# Substitutions in a minibinder against an Atlantic cod CARD protein

A phenylalanine on the surface of a helix, with a glycine next to it and charged residues nearby, is the most distinctive feature of this site. It belongs to a CARD domain-containing protein from Gadus morhua, here paired with a 94-residue minibinder. All structures and binding changes below come from computation, not from laboratory measurement.

Target sequence, possibly one domain of the protein: LAEEVTVPRELRRIRSEFVKGVSEPAIKGLLDDLWQQKVFSSEEKDYVMAERTKADQARRLIDMVFGKGERASQAMIDSMKKRDQHLCSTLGLMSSPAGVGKLLPLIYF

Starting binder: NKILKKLEKTYKKLKRQYAKSGNSEEAEYVLEILADQNIDIQKVNKKIQKLEKKKNNPKKKKKAKKLKKILIISLKNFKRLLIILFKILKRNSA

This is the structural model for those sequences.
């Protein structure tokens, strides 16, 4: 159906900067979250971690999530917001700065 | 491997359909991922075939079993992306 064939636009948009900016601890945390939520199996976690470099691990992670569909993509984005708020802000993934608004307006000039 | 050959046929068919349909950023993105994964799948399959020639070596047999698990994951991923590409091309050509 039309909604089921919608390419996860957010993951396509952010792929390059995610690969460049994600930390190794964030990758491990994302994998743990996705495993706990049944998005990834234990074997799929291992498959991602089998890449030698952080960048290759990040590429494999985001591409596998993309192939799993919109629910998996949202789960990844939600996990990123929890684990690396600064990267999410840079990528334009934060829905609102309201949670930090009292302090951020003083800083945000 | 019967599953691998079936998926390769589907991949080639969808690449031809993309070439005829032309200009879709969504399909192009999926095809880039598929191309990378196809290369990895072929490398892993060749490694398994080489290791299976040495059937009486327990170390090689264990390594082949590990690589077969990797291949299964890779093929499932590849299939999911093929389904996505098929749906994109069907939607665009309807």
């Amino acid at each position: 159906l039309a909604e089921e064939v919608t390419v996860p636009r957010e993951l396509r948009r952010i792929r390059s900067e995610f690969v460049k900016g994600v930390s190794e601890p964030a990758i491990k945390g994302l994998l743990d979250d996705l495993w706990q939520q049944k998005v990834f199996s234990s074997e799929e976690k291992d498959y991602v971690m089998a890449e030698r470099t952080k960048a290759d691990q990040a590429r494999r992670l985001i591409d596998m999530v993309f192939g799993k569909g919109e629910r998996a993509s949202q789960a990844m984005i939600d996990s990123m917001k929890k684990r690396d708020q600064h990267l999410c802000s840079t990528l334009g993934l934060m829905s609102s700065p309201a949670g930090v608004g009292k302090l951020l307006p003083l800083i945000y000039f | 491997n019967k599953i691998l050959k079936k998926l390769e046929k589907t991949y080639k068919k969808l690449k031809r359909q993309y070439a005829k349909s032309g200009n879709s950023e969504e399909a192009e993105y999926v095809l880039e991922i598929l191309a990378d994964q196809n290369i990895d799948i072929q490398k892993v399959n060749k490694k398994i075939q080489k290791l299976e020639k040495k059937k009486n070596n327990p170390k090689k047999k264990k390594k082949a079993k590990k690589l077969k698990k990797i291949l299964i994951i890779s093929l499932k991923n590849f299939k999911r992306l093929l389904i996505i590409l098929f749906k994109i091309l069907k939607r665009n050509s309807a």

On binder helix 2, Tyr29, Val30 and Ile33 gather around that phenylalanine, target Phe66. On helix 3, Ile70, Ile73 and Ser74 meet target Tyr47, while Asn77, Arg80, Leu81 and Ile84 lie along the target from Met64 to Lys68. Each trial modifies the best binder so far, called the parent, and is compared with it.

## Trial 1: R80W/R91W

With R80W/R91W on helix 3, predicted binding is far weaker. In the parent, Arg80 forms a salt bridge with target Glu44 and lies against Gly67 and Lys68, while binder Arg91 touches target Val5. The variant cannot be placed reliably. Rigid indole rings may fit poorly where flexible, charged chains sit, but neither substitution can be singled out.

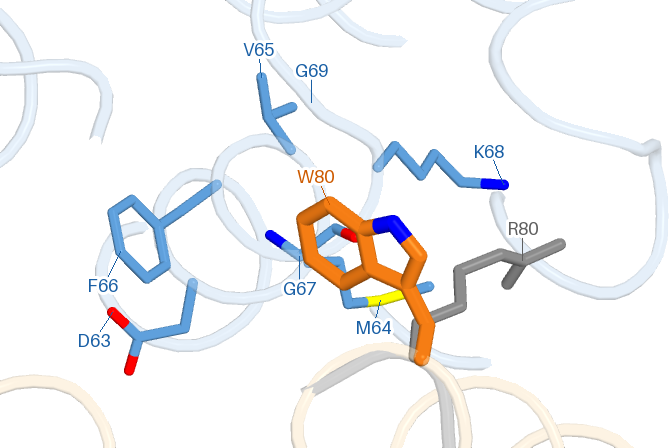
R80W laid onto the parent's pose near target Gly67 and Lys68, with the old side chain gray, the new one orange and target residues blue. The close-ups each come from a single predicted structure, whose polar contacts are dashed; some don't hold up in repeat predictions, and the text doesn't count them.

## Trial 2: Y29F/Q37E

The helix 2 pair Y29F/Q37E is far superior by the score and becomes the parent. Phe29 keeps the tyrosine's contacts with target Arg12, Arg15 and Phe66 and adds Leu11 and Leu106. Glu37 only grazes target Tyr47, where Gln37 has no consistent partner.

The binder also shifts: its Glu25 reaches target Pro8, its Glu32 pairs with target Arg12, and its Glu26 leaves target Val7. Removing the hydroxyl plausibly lets the ring settle among nonpolar side chains without burying a polar group, although a contribution from Q37E cannot be excluded.

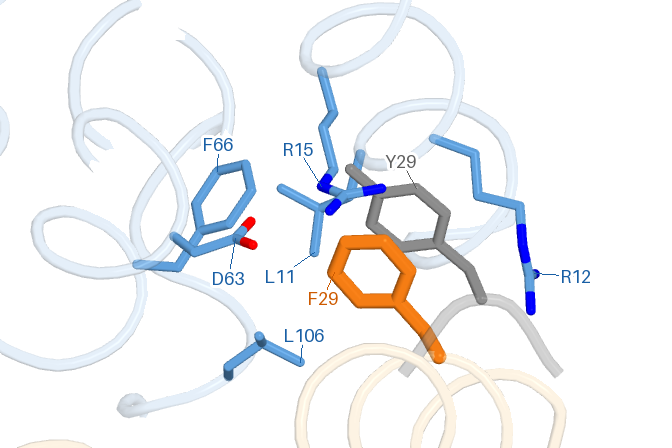
Y29F among target Leu11, Arg12, Arg15, Phe66 and Leu106.

## Trial 3: F29M

F29M makes the modelled interaction much weaker. Met29 still touches target Leu11 and Arg12 but loses Arg15, Phe66 and Leu106, and binder Ser74 no longer rests against target Tyr47. Hydrophobicity alone seems insufficient here, probably because a thin, flexible chain cannot cover the same surface as a flat ring.

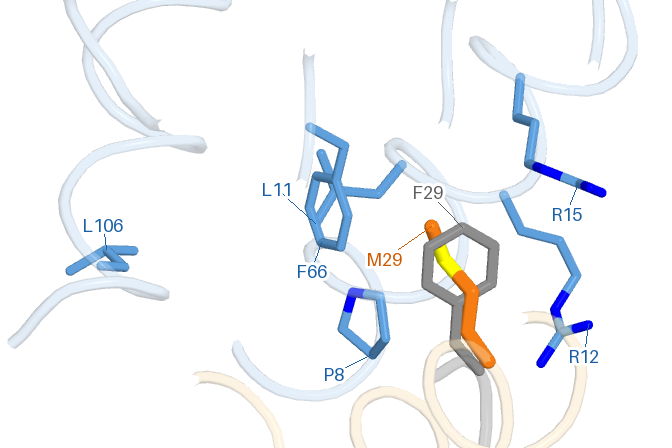
F29M with target Leu11, Arg12, Arg15, Phe66 and Leu106.

## Trial 4: N77T

N77T, on helix 3, is computed to be unfavorable. Both asparagine and threonine contact target Met64, so the contacts do not explain the difference. Threonine's branch close to the backbone may limit its reach or sit awkwardly in this helix.

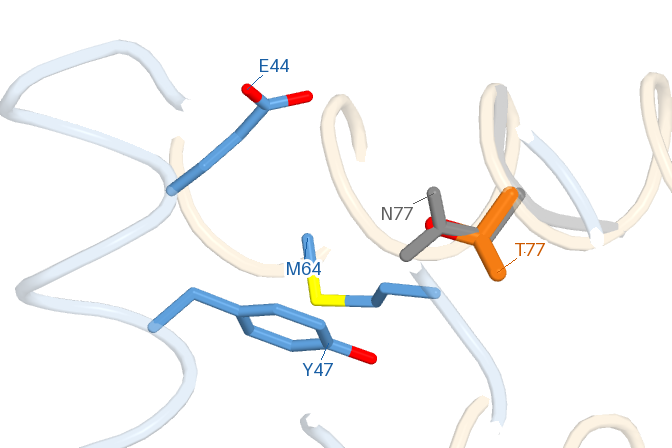
N77T beside target Glu44, Tyr47 and Met64.

## Trial 5: F29W

The calculation strongly disfavors F29W. Trp29 retains target Arg12, Arg15 and Phe66 but misses Leu11 and Leu106. Packing is also lost between binder Glu25 and target Pro8, and between binder Ser74 and target Tyr47. Tryptophan ends up with the same partners as the original tyrosine, suggesting that neither larger, partly polar side chain settles as well as phenylalanine.

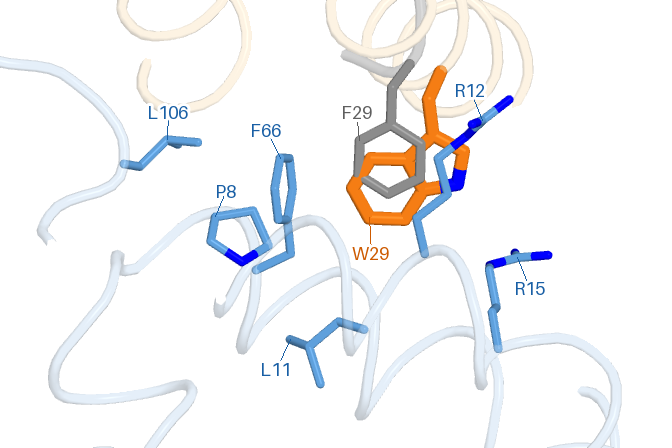
F29W shown with target Leu11, Arg12, Arg15, Phe66 and Leu106.

## Trial 6: I33E/I70F

Combining I33E on helix 2 with I70F on helix 3 gives far weaker predicted binding. The parent's Ile33 lies against target Asp63 and its Ile70 against target Tyr47, but the variant has no dependable pose. A carboxylate beside Asp63 could well be repelled, though the effect of Phe70 cannot be separated from it.

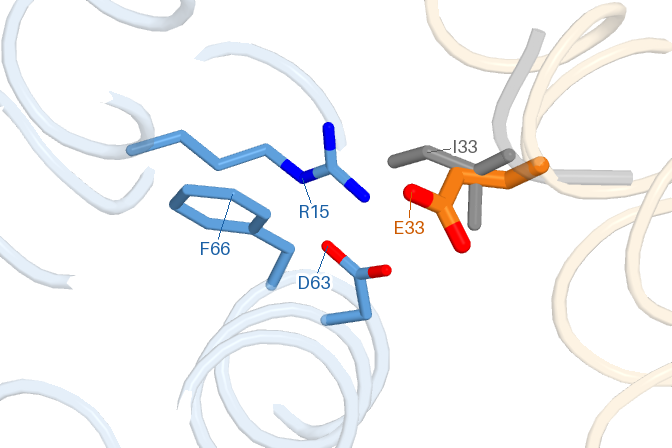
I33E overlaid on the parent's pose, with target Arg15, Asp63 and Phe66.

## Trial 7: R80H/I88V

R80H/I88V, both on helix 3, is far inferior by the score. His80 stays on target Gly67 and hydrogen bonds to its backbone, but the Glu44 salt bridge disappears. Val88 touches target Phe109, as isoleucine does. Elsewhere, binder Asn77 loses target Met64, and binder Asp36 approaches the similarly charged target Asp63. The new hydrogen bond apparently cannot offset the combined costs.

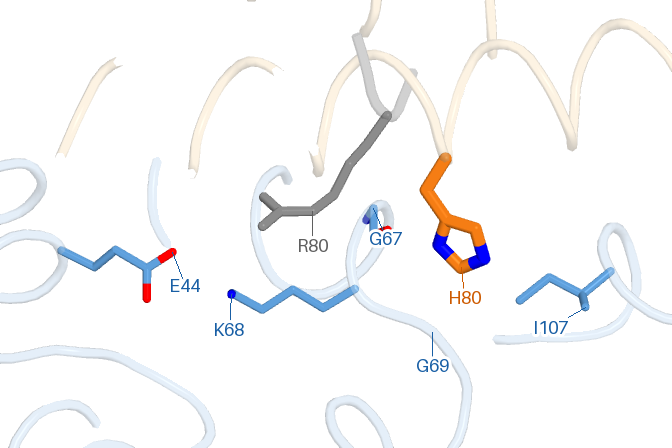
R80H near target Glu44, Gly67 and Lys68.

## Trial 8: F29K/S74I

The modelled interaction gets far weaker with F29K/S74I. No trustworthy pose emerges, so the explanation rests on the parent. Lysine replaces the ring with a positive charge near target Arg12 and Arg15, while isoleucine removes the serine hydroxyl that bonds to target Tyr47 and adds bulk. Either change could contribute.

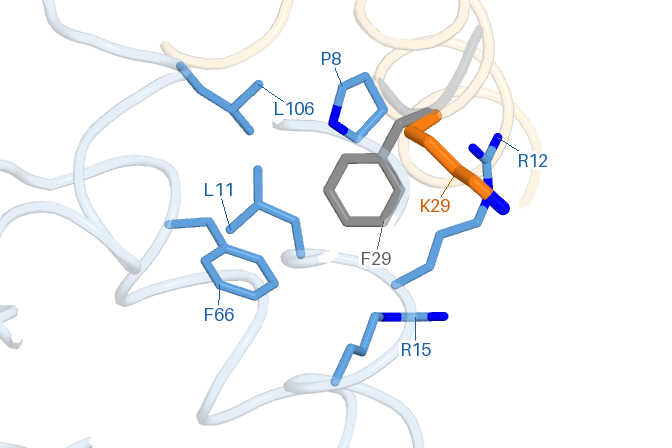
F29K placed on the parent's pose among target Leu11, Arg12, Arg15 and Phe66.

## Trial 9: N77Q

Predicted binding is stronger with N77Q, which is carried forward. Gln77 keeps the contact with target Met64 and adds a hydrogen bond to the backbone of Asp63. The extra methylene probably gives the amide the reach it needs. Binder Arg80 loses its salt bridge to target Glu44, yet the design improves overall.

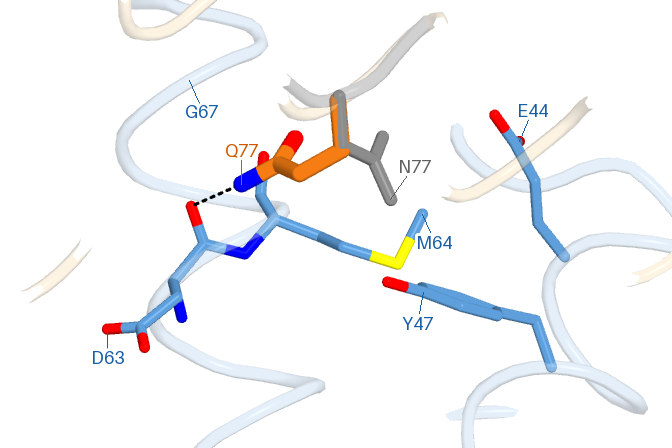
N77Q alongside target Asp63, Met64 and Gly67.

## Trial 10: S74A

S74A, on helix 3, leaves predicted binding essentially unchanged, and the parent keeps serine. Ala74 still sits against target Tyr47 without the hydrogen bond, while binder Arg80 regains its salt bridge to target Glu44. Either the hydrogen bond is worth little, as is common where water competes, or the two changes cancel.

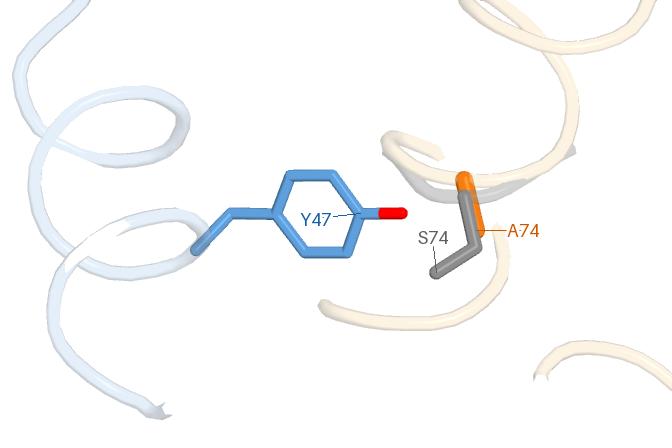
S74A next to target Tyr47.

## Trial 11: E32K/I70Y

E32K/I70Y is favored by the calculation, and both substitutions enter the parent. On helix 3, Ile70 touches only target Tyr47, whereas Tyr70 spreads across Asp46, Tyr47 and Ala50. On helix 2, Lys32 gives up the glutamate's salt bridge with target Arg12 and finds no lasting partner. The broader aromatic contact is the likelier source of the gain, but neither substitution is tested alone.

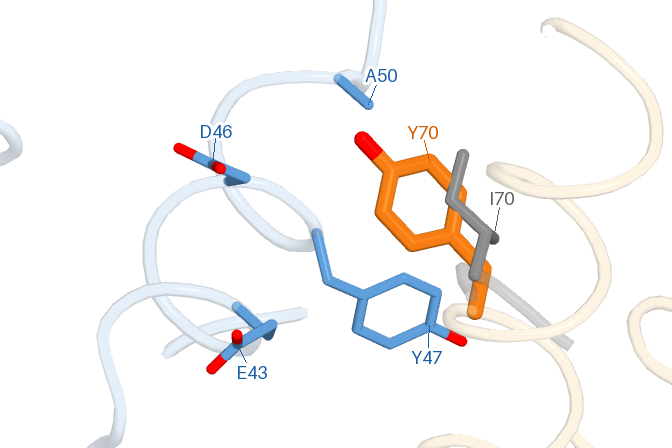
I70Y with target Glu43, Asp46, Tyr47 and Ala50.

## Trial 12: L81F/I84T

L81F/I84T, on helix 3, is computed to be highly unfavorable. In the parent, both residues contact target Phe66, and Ile84 also covers target Gly67. The variant's placement is uncertain. A ring at 81 may crowd the target's phenylalanine, and a smaller, polar threonine at 84 may cover the patch poorly.

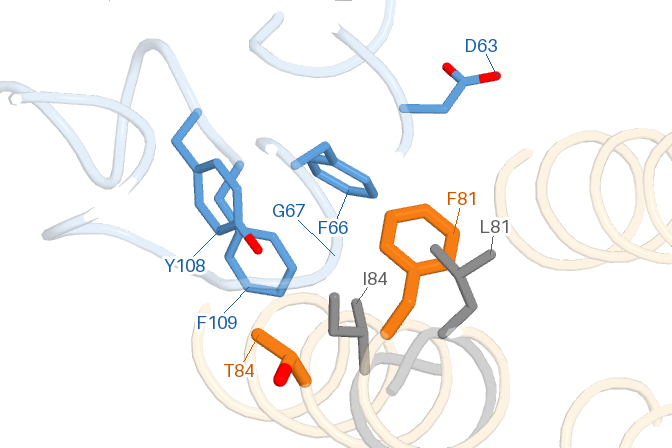
L81F and I84T superimposed on the parent's pose near target Phe66, Gly67 and Phe109.

## Trial 13: E37Y/I88L

By the score, E37Y/I88L is inferior to the parent. Glu37 only brushes target Tyr47, and Tyr37 adds equally marginal contacts with Arg60, Asp63 and Met64. Leu88 keeps target Phe109 and gains Leu106, while binder Ser74 loses its hydrogen bond to target Tyr47. Since S74A loses that bond without a net cost, the contacts offer no clear explanation. Touching more residues does not guarantee a better fit.

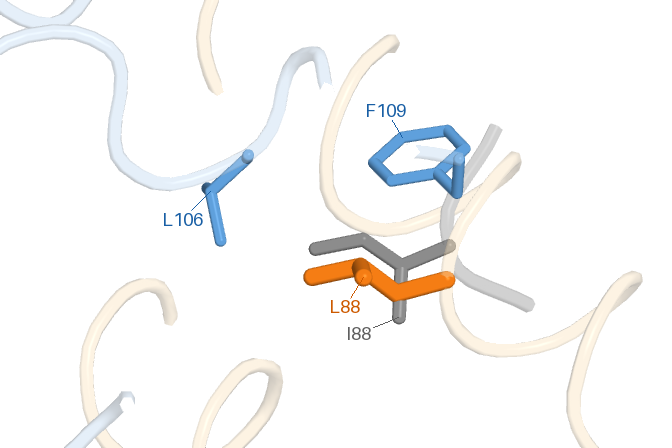
I88L beside target Leu106 and Phe109.

## Trial 14: I33L/Q77R

I33L/Q77R greatly weakens the modelled interaction. The parent's Ile33 contacts target Asp63 and Phe66, and its Gln77 bonds to the Asp63 backbone while resting on Met64. No reliable arrangement is found for the variant. Arginine may be too long for the glutamine's space, and leucine's different branching may disturb the packing at 33.

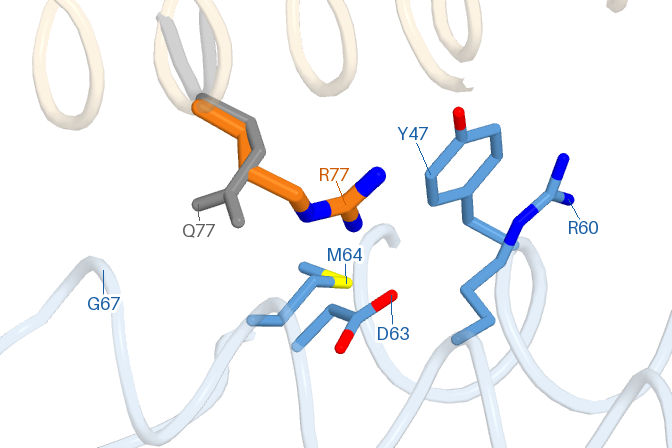
Q77R laid onto the parent's pose, with target Tyr47, Arg60, Asp63 and Met64.

## Trial 15: E26S/R80Q

For E26S/R80Q, predicted binding is much weaker. On helix 2, Glu26 rests on target Pro8, which serine hardly reaches. On helix 3, Arg80 lies along target Gly67 and Lys68, whereas glutamine only skims Gly67. The binder moves, its Val30 and Ile33 leaving target Phe66 and its Tyr70 leaving target Asp46. Shortening both side chains may remove support for the central packing.

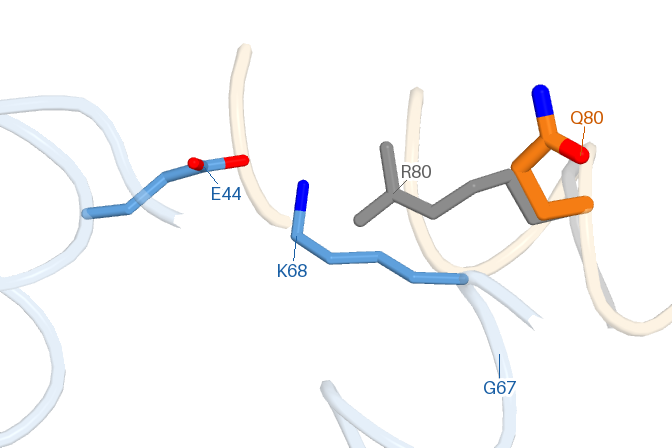
R80Q with target Glu44, Gly67 and Lys68.

## Trial 16: R80Y

R80Y is disfavored by the calculation. Tyr80 keeps the contacts with target Gly67 and Lys68 and removes a positive charge near that lysine, while binder Lys76 gains a salt bridge to target Glu44. These changes look helpful, so they do not account for the result. Arginine's long, flexible chain may simply follow this surface better.

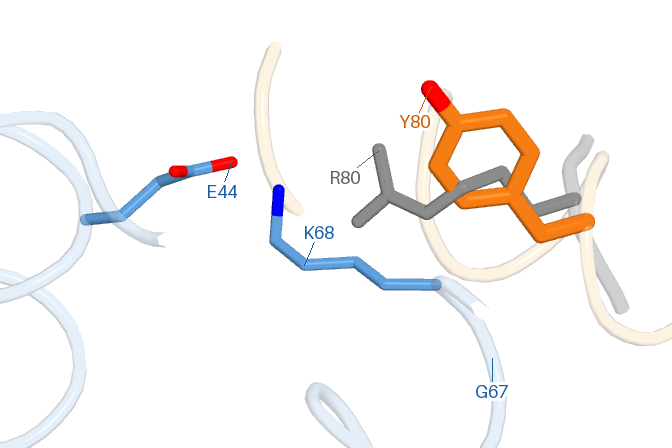
R80Y next to target Glu44, Gly67 and Lys68.

## The resulting design

The best design is the one from trial 11. It carries Y29F/E32K/Q37E/I70Y/N77Q, its interface is modelled with confidence, and its predicted binding is far stronger than the starting binder's.

Final binder: NKILKKLEKTYKKLKRQYAKSGNSEEAEFVLKILADENIDIQKVNKKIQKLEKKKNNPKKKKKAKKLKKYLIISLKQFKRLLIILFKILKRNSA

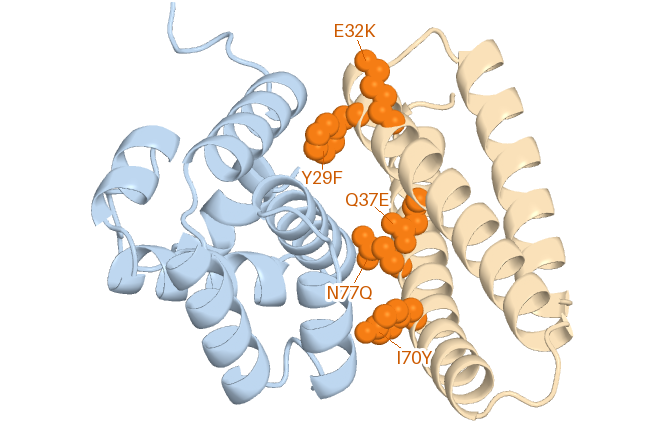
The final complex, with the target pale blue, the binder pale orange and side chains that differ from the start as orange spheres.

## What this target wants from a binder

The predictions favor a closely fitted nonpolar cluster around target Phe66, made of binder Phe29, Val30, Ile33, Leu81 and Ile84. The evidence is clearest at 29, where phenylalanine spans target Leu11, Arg12, Arg15 and Phe66, and both methionine and tryptophan fare far worse. Charged or polar residues in this cluster look risky, as does extra bulk at 81, although those warnings come from paired substitutions.

Around target Tyr47, the favored design presents Tyr70, Ile73 and a small residue at 74, where serine and alanine are about equal. At 77, the predictions prefer glutamine, which reaches the target's Asp63 backbone, to asparagine, and asparagine to threonine. At 80 they favor arginine over target Gly67 and Lys68 despite the nearby like charge: every variant replacing it does worse, though only tyrosine is tested alone.

At the edges, binder Glu25 and Asp40 form modelled salt bridges with target Arg9 and Arg60, neither tested directly, and binder Ile88 meets target Phe109. Other salt bridges are lost in designs that improve, so the predictions appear to favor preserving shape and packing over keeping every charge pair.